The starting design is a 66-residue minibinder that lays one face of its β-sheet against helices and loops of the bacterial flavin prenyltransferase UbiX.

Target sequence: MQNKTDQRIVVALTGASGSILGIRLIEELINGNTAVTGIVSQGAWKVIGHEMTGDFSPGQSLCRILAQRGKVRDLSLFRESADSETDAPEASGTTRFSAVVIMPCSMKTLSAVAHGYAGTLTARAADVALKERRGCILVPRETPLNRIHVENMGRAMDAGAQIVPPIPAFYTKGRTMDDAVDFIVGKILNLLAKPHRLFDSWEALLQAPDKKPATD

Starting binder: GSREISLTDEDGDLRVFFHWNPLPNDPDNMEYFAVFFDADGRFLQFLDLDREAFLRLYRYVLRRAR

This is the structural model for those sequences.
């Protein structure tokens, strides 16, 4: 039997709008009994300070954010590594993790991954995932895009990364920002083959939920 | 480090997650907190602690551990 912790996933937050996306993904993974290593870049701490409720700063940990939010049922599944610690376990090809997700992915981080410039633990974890043929999902958030951004996405794809811009659907029943976040997180969970209940499939939405069998 | 300790009190089973680690971006300083969960994993309380309060709570809970 495979140990669920053998499927550890690295989730890195970098300096692009949408820190809540990475946090919500971590919460869903942990509550689905998946071990997670979190990494937060210096740029991500600035974004968190602007976007999140609460008084968060670079002097805090992501573990503390998760604890204060109260949405995680088992914090023992969460481990945190500093983005500056390029010699951490995630920097080694022998350390077992099944995928890395960079969510949100800044254009700086996209460029580093696309060119194999592993100057941070986040970039190194992606580099390791690509060389070991593990999952590598980048959630780049930038608008508008210039040509260099598009070319870097193409280079990352050629190297084996999946590019998942944080684009919500307009056909789900939810109409709030939280519903948009859930849709995007659910898409990542699908790519990681993790079950979830964050949104209904298009097929389910086309079926009439109030239709009853004639024999009941 | 971190550690989860289970205990039973008058109101039922509890799980307490203890955290004591260097801050990731300021490793000369330690961060201490505890999180209380019910037996079903539902969040009950977050406690931000200094070192002395952390050690008092940790010893208190440990003496009552399963």
């Amino acid at each position: 039997m495979q140990n669920k912790t053998d499927q550890r996933i690295v989730v890195a937050l970098t300096g692009a709008s949408g820190s809540i996306l990475g946090i919500r993904l971590i919460e869903e993974l942990i509550n689905g009994n998946t071990a997670v290593t979190g990494i937060v870049s210096q740029g991500a701490w600035k974004v968190i300070g602007h976007e999140m409720t609460g008084d968060f700063s670079p002097g805090q940990s992501l573990c503390r954010i998760l604890a204060q939010r109260g949405k995680v049922r088992d914090l023992s599944l969460f481990r945190e590594s500093a983005d500056s610690e390029t010699d951490a376990p995630e920097a080694s090809g022998t350390t077992r993790f099944s995928a890395v997700v960079i969510m949100p992915c800044s254009m700086k981080t996209l460029s580093a991954v696309a060119h194999g410039y592993a100057g941070t633990l986040t970039a190194r974890a992606a580099d390791v995932a690509l060389k070991e043929r593990r999952g590598c999902i980048l959630v780049p958030r930038e608008t508008p895009l210039n040509r260099i951004h598009v070319e870097n996405m193409g280079r990352a794809m050629d190297a084996g990364a999946q590019i998942v811009p944080p684009i919500p659907a307009f056909y789900t029943k939810g109409r709030t920002m939280d519903d948009a976040v859930d849709f995007i997180v659910g898409k990542i969970l699908n790519l990681l083959a993790k079950p979830h209940r964050l949104f209904d499939s298009w097929e389910a939405l086309l079926q009439a939920p109030d239709k009853k069998p004639a024999t009941d | 480090g971190s550690r989860e300790i289970s205990l039973t009190d008058e109101d039922g089973d509890l799980r307490v997650f203890f955290h004591w680690n260097p801050l990731p971006n300021d490793p000369d300083n330690m961060e201490y907190f505890a999180v209380f969960f019910d037996a079903d994993g539902r969040f009950l309380q977050f406690l931000d602690l200094d070192r002395e309060a952390f050690l008092r709570l940790y010893r208190y809970v440990l003496r009552r551990a399963r």

All structures and binding effects here are computed predictions, not laboratory measurements.

The binder's F33 and F46 cover the target helix bearing C63, R64, A67 and Q68, while binder F17, V35 and F37 gather around target L75. Binder loop residues L23, P24 and F43 rest on target loops. Binder E31 hydrogen-bonds to target S61, and binder D48 forms a salt bridge with target R64.

Each variant is built on the working design, the best so far, and its mutations carry forward only if predicted binding improves. Mutations are always in the binder, and target residues are marked as such.

Modeling suggests that with L23N+E31D+Q45D the binder loses much of its affinity. N23 trades packing on target Q60 for a hydrogen bond to the target's G59 backbone. D31 keeps the bond to target S61 and adds a salt bridge to target R64, while position 45 stays unengaged. Binder N25 also gains contacts, so the contacts do not explain the loss.

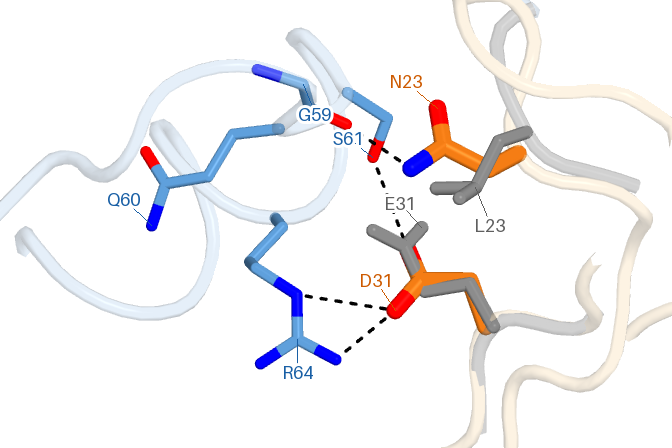
L23N and E31D near target G59, Q60, S61 and R64, with old side chains gray, new ones orange and target residues blue. Each close-up shows one of several predicted models, with close polar atoms joined by dashes; a bond that most other predictions lack is treated as absent in the text.

Against the working design, P24G+F33R+G41N is predicted to bind far more weakly. No reliable binding arrangement emerges. F33 had covered target C63, R64 and A67, where arginine would bring like charges together, and glycine gives up proline's packing on target S61 and E80. Either could contribute, but neither is tested alone.

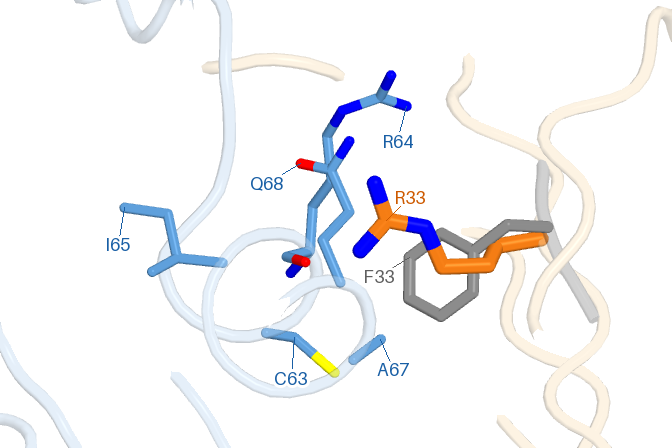
F33R, laid onto the earlier design's pose, beside target C63, R64, A67 and Q68.

With F46Y, predicted affinity is about unchanged. The ring still lies against target A67 and Q68, and a hydrogen bond replaces the packing on target R64. The exchange appears to be an even one, and F46 stays.

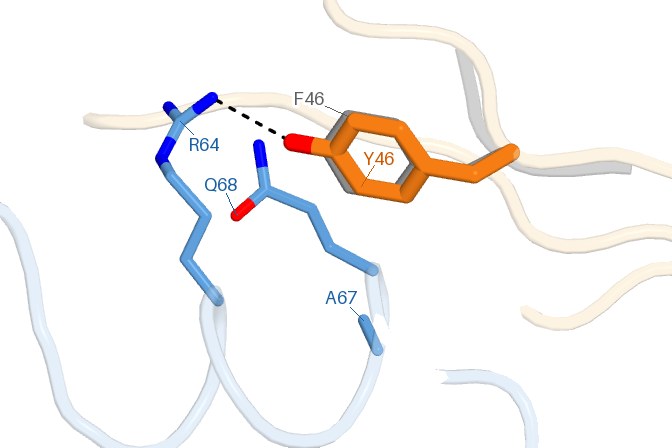
F46Y beside target R64, A67 and Q68.

The modeled interface of L23Q+F37I+G41K is likely worse than the working design's. Q23 gives up target Q60, and I37 loses the ring's contacts with target R73 and L75. Binder R15, F17 and V35 also shed contacts. K41 now leans on target R73, apparently too little to compensate.

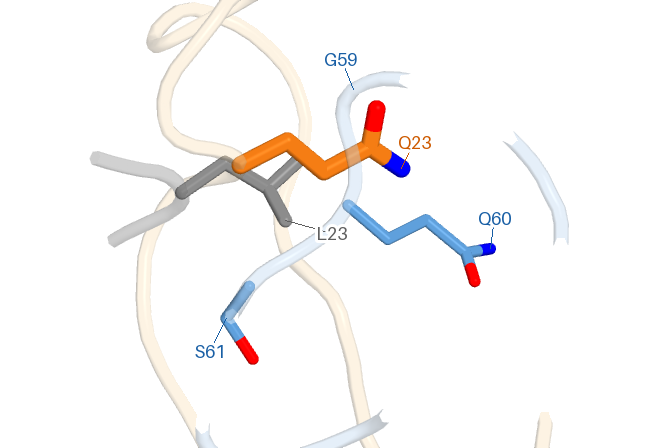
L23Q near target G59, Q60 and S61.

Modeling suggests that E4D+R15S+F43I costs a great deal of affinity. The binder can no longer be placed with confidence. Serine is probably too short for R15's hydrogen bond to the target's R73 backbone, isoleucine replaces the ring on target G70, and aspartate retains the negative charge that sat near target D74. Their effects cannot be separated.

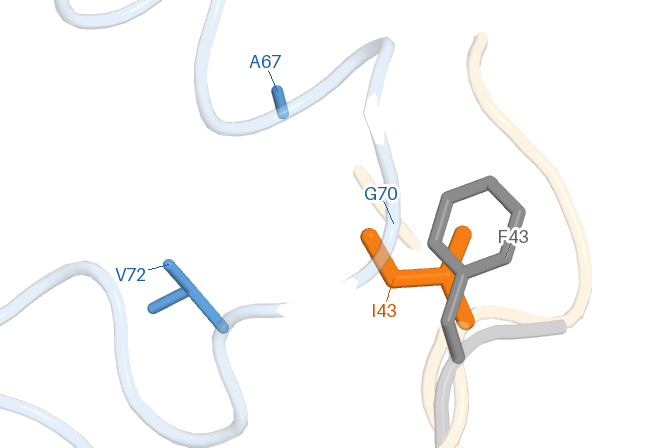
F43I near target A67, G70 and V72.

Compared with the working design, R15F+F37M+F43Y is expected to bind more weakly. F15 cannot donate arginine's hydrogen bond to the target's R73 backbone, and M37 only grazes target V72 and R73, leaving target L75. Y43 still covers target G70, so the visible losses center on target R73.

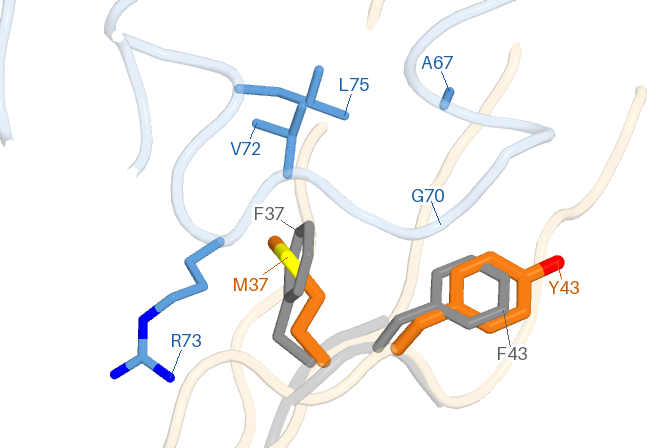
F37M and F43Y near target G70, V72, R73 and L75.

With F37Q, predicted affinity improves. Phenylalanine had rested against target R73 and L75, whereas glutamine hydrogen-bonds to the backbone of target V72 and R73. Loops often leave backbone groups available, and an amide that can both donate and accept hydrogen bonds seems to suit this one better than a ring. F37Q enters the working design.

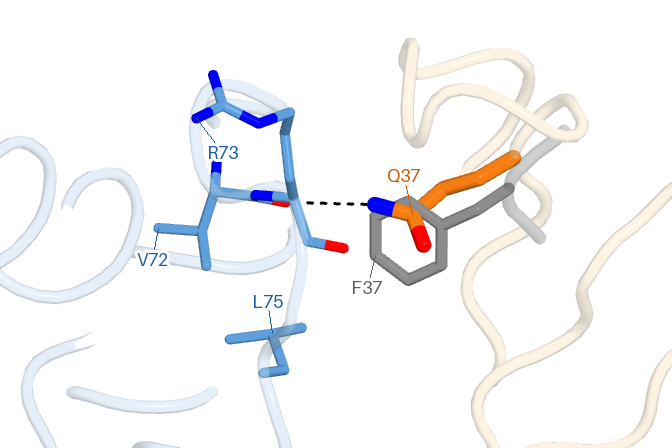
F37Q beside target V72, R73 and L75.

For F43W, the computed interface is likely worse than the working design's. Both rings lie on target G70, so the contacts offer no clear reason. Glycine lets a flat side chain approach the backbone closely, but the larger indole may fit the surroundings less well.

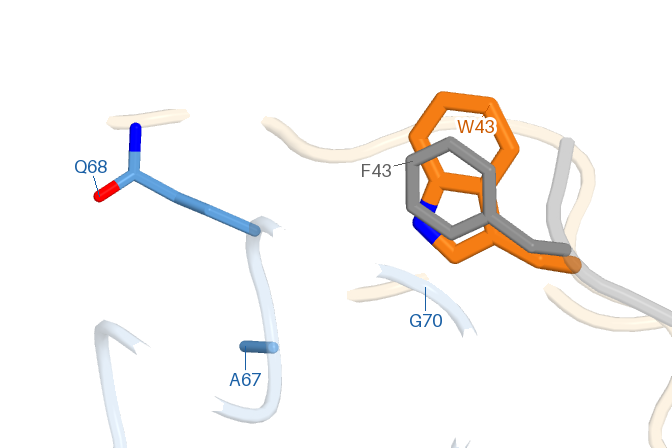
F43W near target A67, Q68 and G70.

Modeling suggests that F46A lowers affinity. The ring had spanned target R64, A67 and Q68, but alanine only brushes the first two, and binder L23 slips off target Q60. Since tyrosine is tolerated here, the position seems to need a ring's broad surface against the helix.

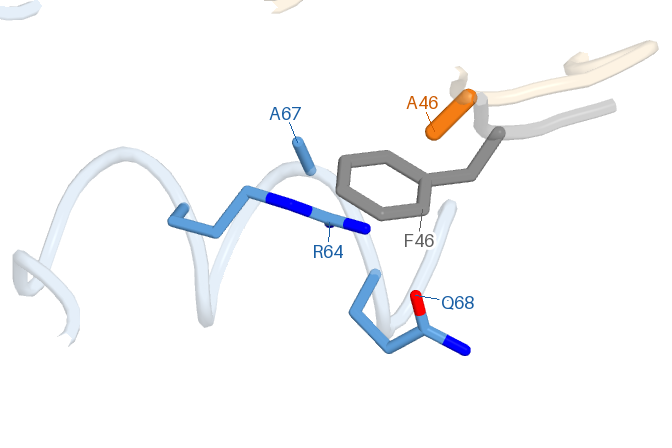
F46A beside target R64, A67 and Q68.

The F17Y variant and the working design are predicted to bind about equally. Tyrosine keeps the packing on target L75 but not on target S76, and its hydroxyl finds no steady partner. The variant is set aside.

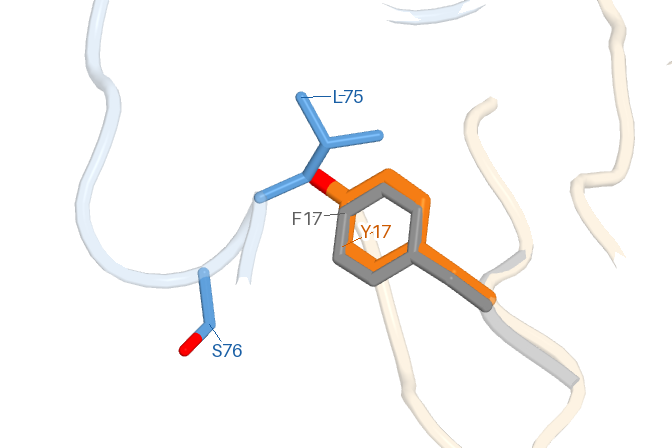
F17Y beside target L75 and S76.

With S2D+E4N+F17Y, computed affinity rises. N4 removes a negative charge near target D74 and lightly touches target S76. D2 just reaches target R79, where serine had no lasting contact, and Y17 lies on target L75. Because F17Y alone is neutral, better charge matching at positions 2 and 4 is a plausible cause, though neither is isolated. All three mutations carry forward.

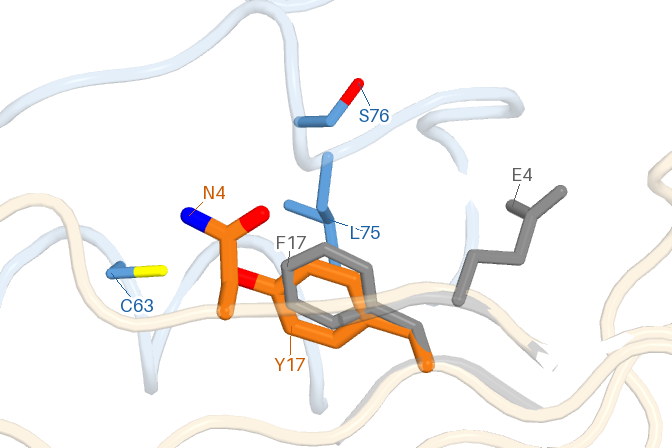
F17Y and E4N near target C63, L75 and S76.

The predicted interface of N25E is likely on a par with the working design's. Asparagine had only skimmed target W45 and A82, while glutamate hydrogen-bonds to target S84 and the target's D83 backbone. These bonds may merely repay the cost of drawing a charge out of water. N25 stays.

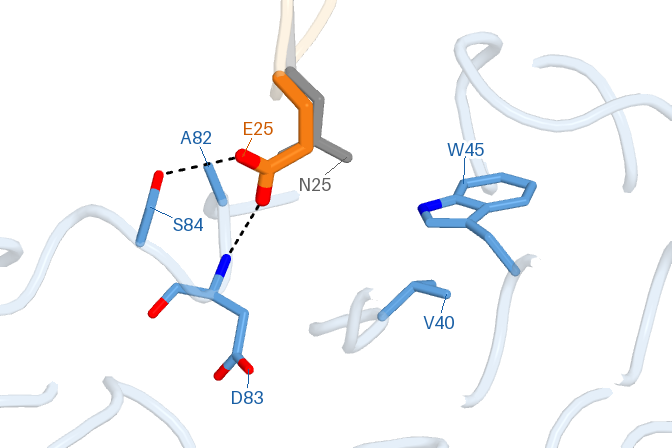
N25E near target W45, A82, D83 and S84.

Modeling suggests that with D2E the binder retains its affinity. Either acid makes only glancing contact with target R79, so the extra methylene appears to add nothing. D2 stays.

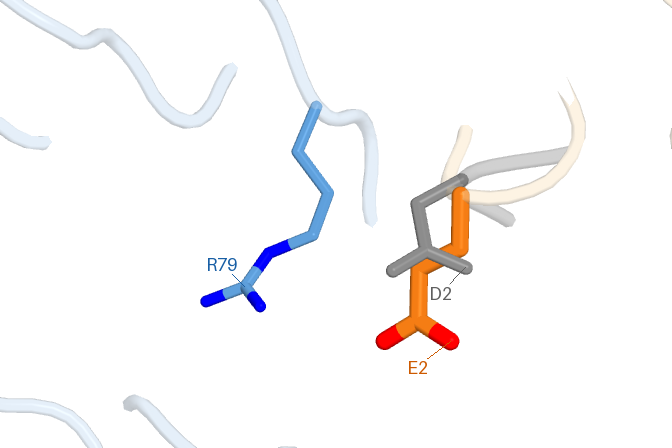
D2E near target R79.

Set against the working design, E31L+V35R+F43L is predicted to bind far more weakly. The model finds no dependable placement. Leucine cannot form E31's hydrogen bond to target S61, arginine puts a bulky charge where valine had come to sit on target A67, and the ring on target G70 is gone. Any of these might unseat the binder.

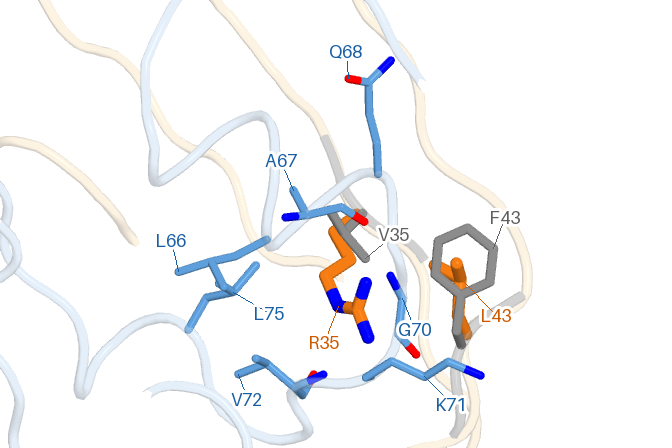
V35R and F43L, laid onto the earlier design's pose, near target A67, G70, V72 and L75.

With E31H+D40R+F43G, predicted affinity falls. H31 rests on target R64 instead of bonding to target S61, and G43 leaves target G70 uncovered. Position 40 hardly meets target R73 with either charge. Binder D2 gains a salt bridge and binder N4 gains hydrogen bonds, but these seemingly cannot offset the losses.

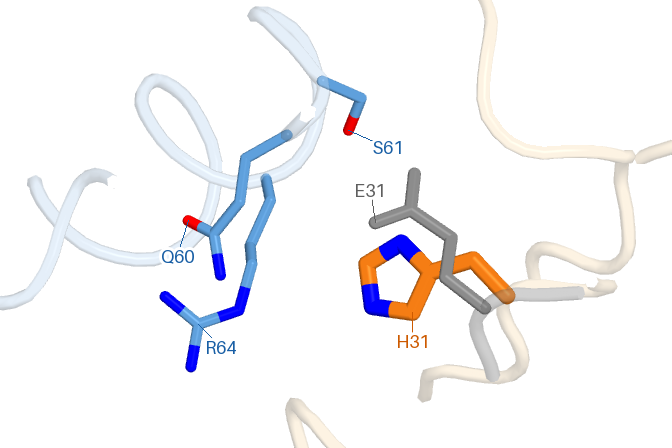
E31H near target Q60, S61 and R64.

For R15W, the modeled interface is likely poorer than the working design's. Arginine by now touches target R73 only lightly, and tryptophan makes no lasting contact. Binder N4 and Y17 even gain contacts, leaving the decline largely unexplained.

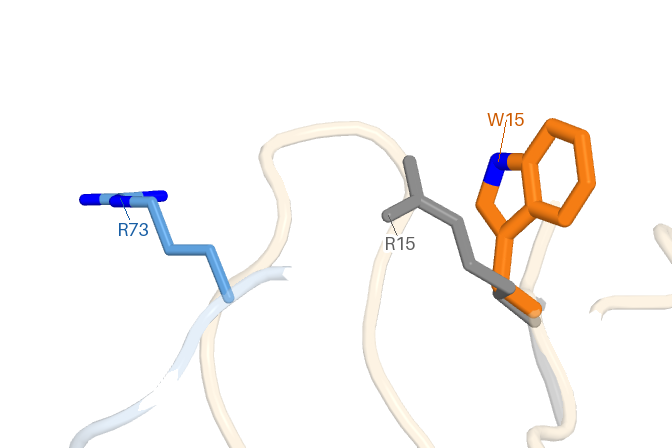
R15W near target R73.

Modeling suggests that Y17L+L23K+E31Q sharply reduces affinity. L17 reaches target L75 and S76, but K23 loses target Q60, and Q31 leaves target S61 for target G59 and the target's Q60 backbone. The binder shifts, P24 loses its packing, and binder R3 gains contacts while approaching the like charge of target R79. Positions 23 and 31 may therefore help hold the binder in place.

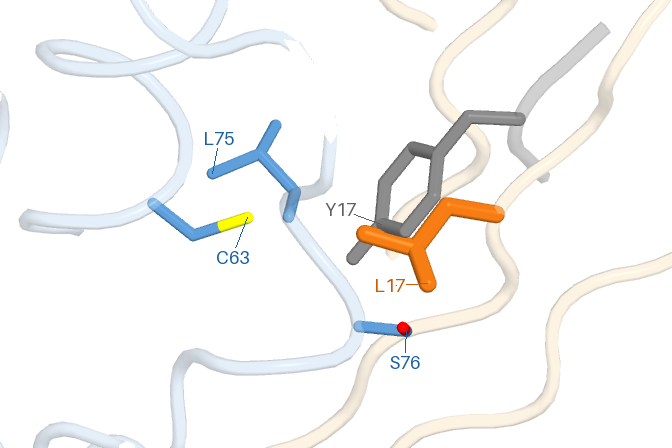
Y17L near target C63, L75 and S76.

The D26N variant is expected to bind about as well as the working design. Neither side chain at this loop position engages the target steadily, which probably explains why the charge matters little. D26 stays.

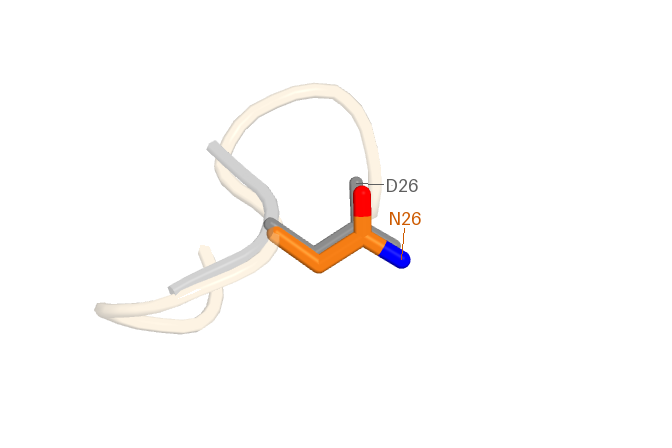
D26N, with no target residue close enough to be drawn.

The best design overall carries S2D+E4N+F17Y+F37Q. Its interface is modeled with confidence, and it is predicted to bind far better than the starting design.

Final binder: GDRNISLTDEDGDLRVYFHWNPLPNDPDNMEYFAVFQDADGRFLQFLDLDREAFLRLYRYVLRRAR

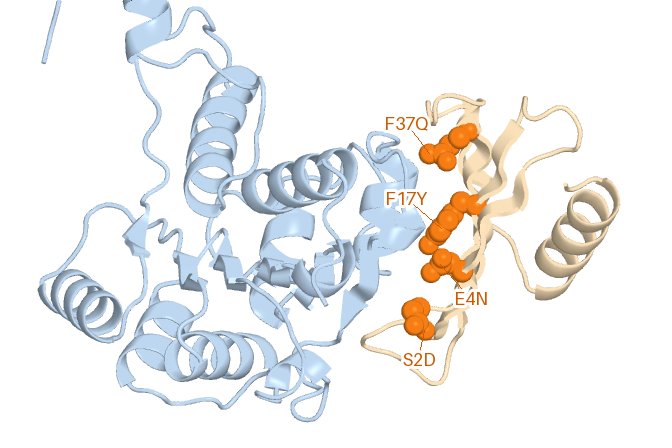
The final complex, with the target pale blue, the binder pale orange and side chains that differ from the start as orange spheres.

The predictions favor a binder that covers the target helix from C63 to Q68 with aromatic rings: phenylalanine at binder position 33, and phenylalanine or tyrosine at 46. Around them sit H19 on target C63, compact V35 on target A67 and D48 paired with target R64. Either ring serves at binder position 17 against target L75, while phenylalanine is preferred to tryptophan at 43, over target G70.

The target's loops appear to reward well-placed polar groups. The clearest case is glutamine at binder position 37, bonding to the backbone of target V72 and R73. The favored designs also keep E31 bonded to target S61, with L23 and P24 packed nearby, although these three are only ever changed alongside other mutations. At the edge, the predictions lean toward a neutral amide at binder position 4, near target D74, together with an acid at 2, near target R79.

They argue against shrinking binder F46 to alanine or placing tryptophan at 15 and, less directly, against arginine at 33 or 35 and removing the ring at 43. Added hydrogen bonds and salt bridges do not by themselves ensure better predicted binding, particularly when existing packing is lost.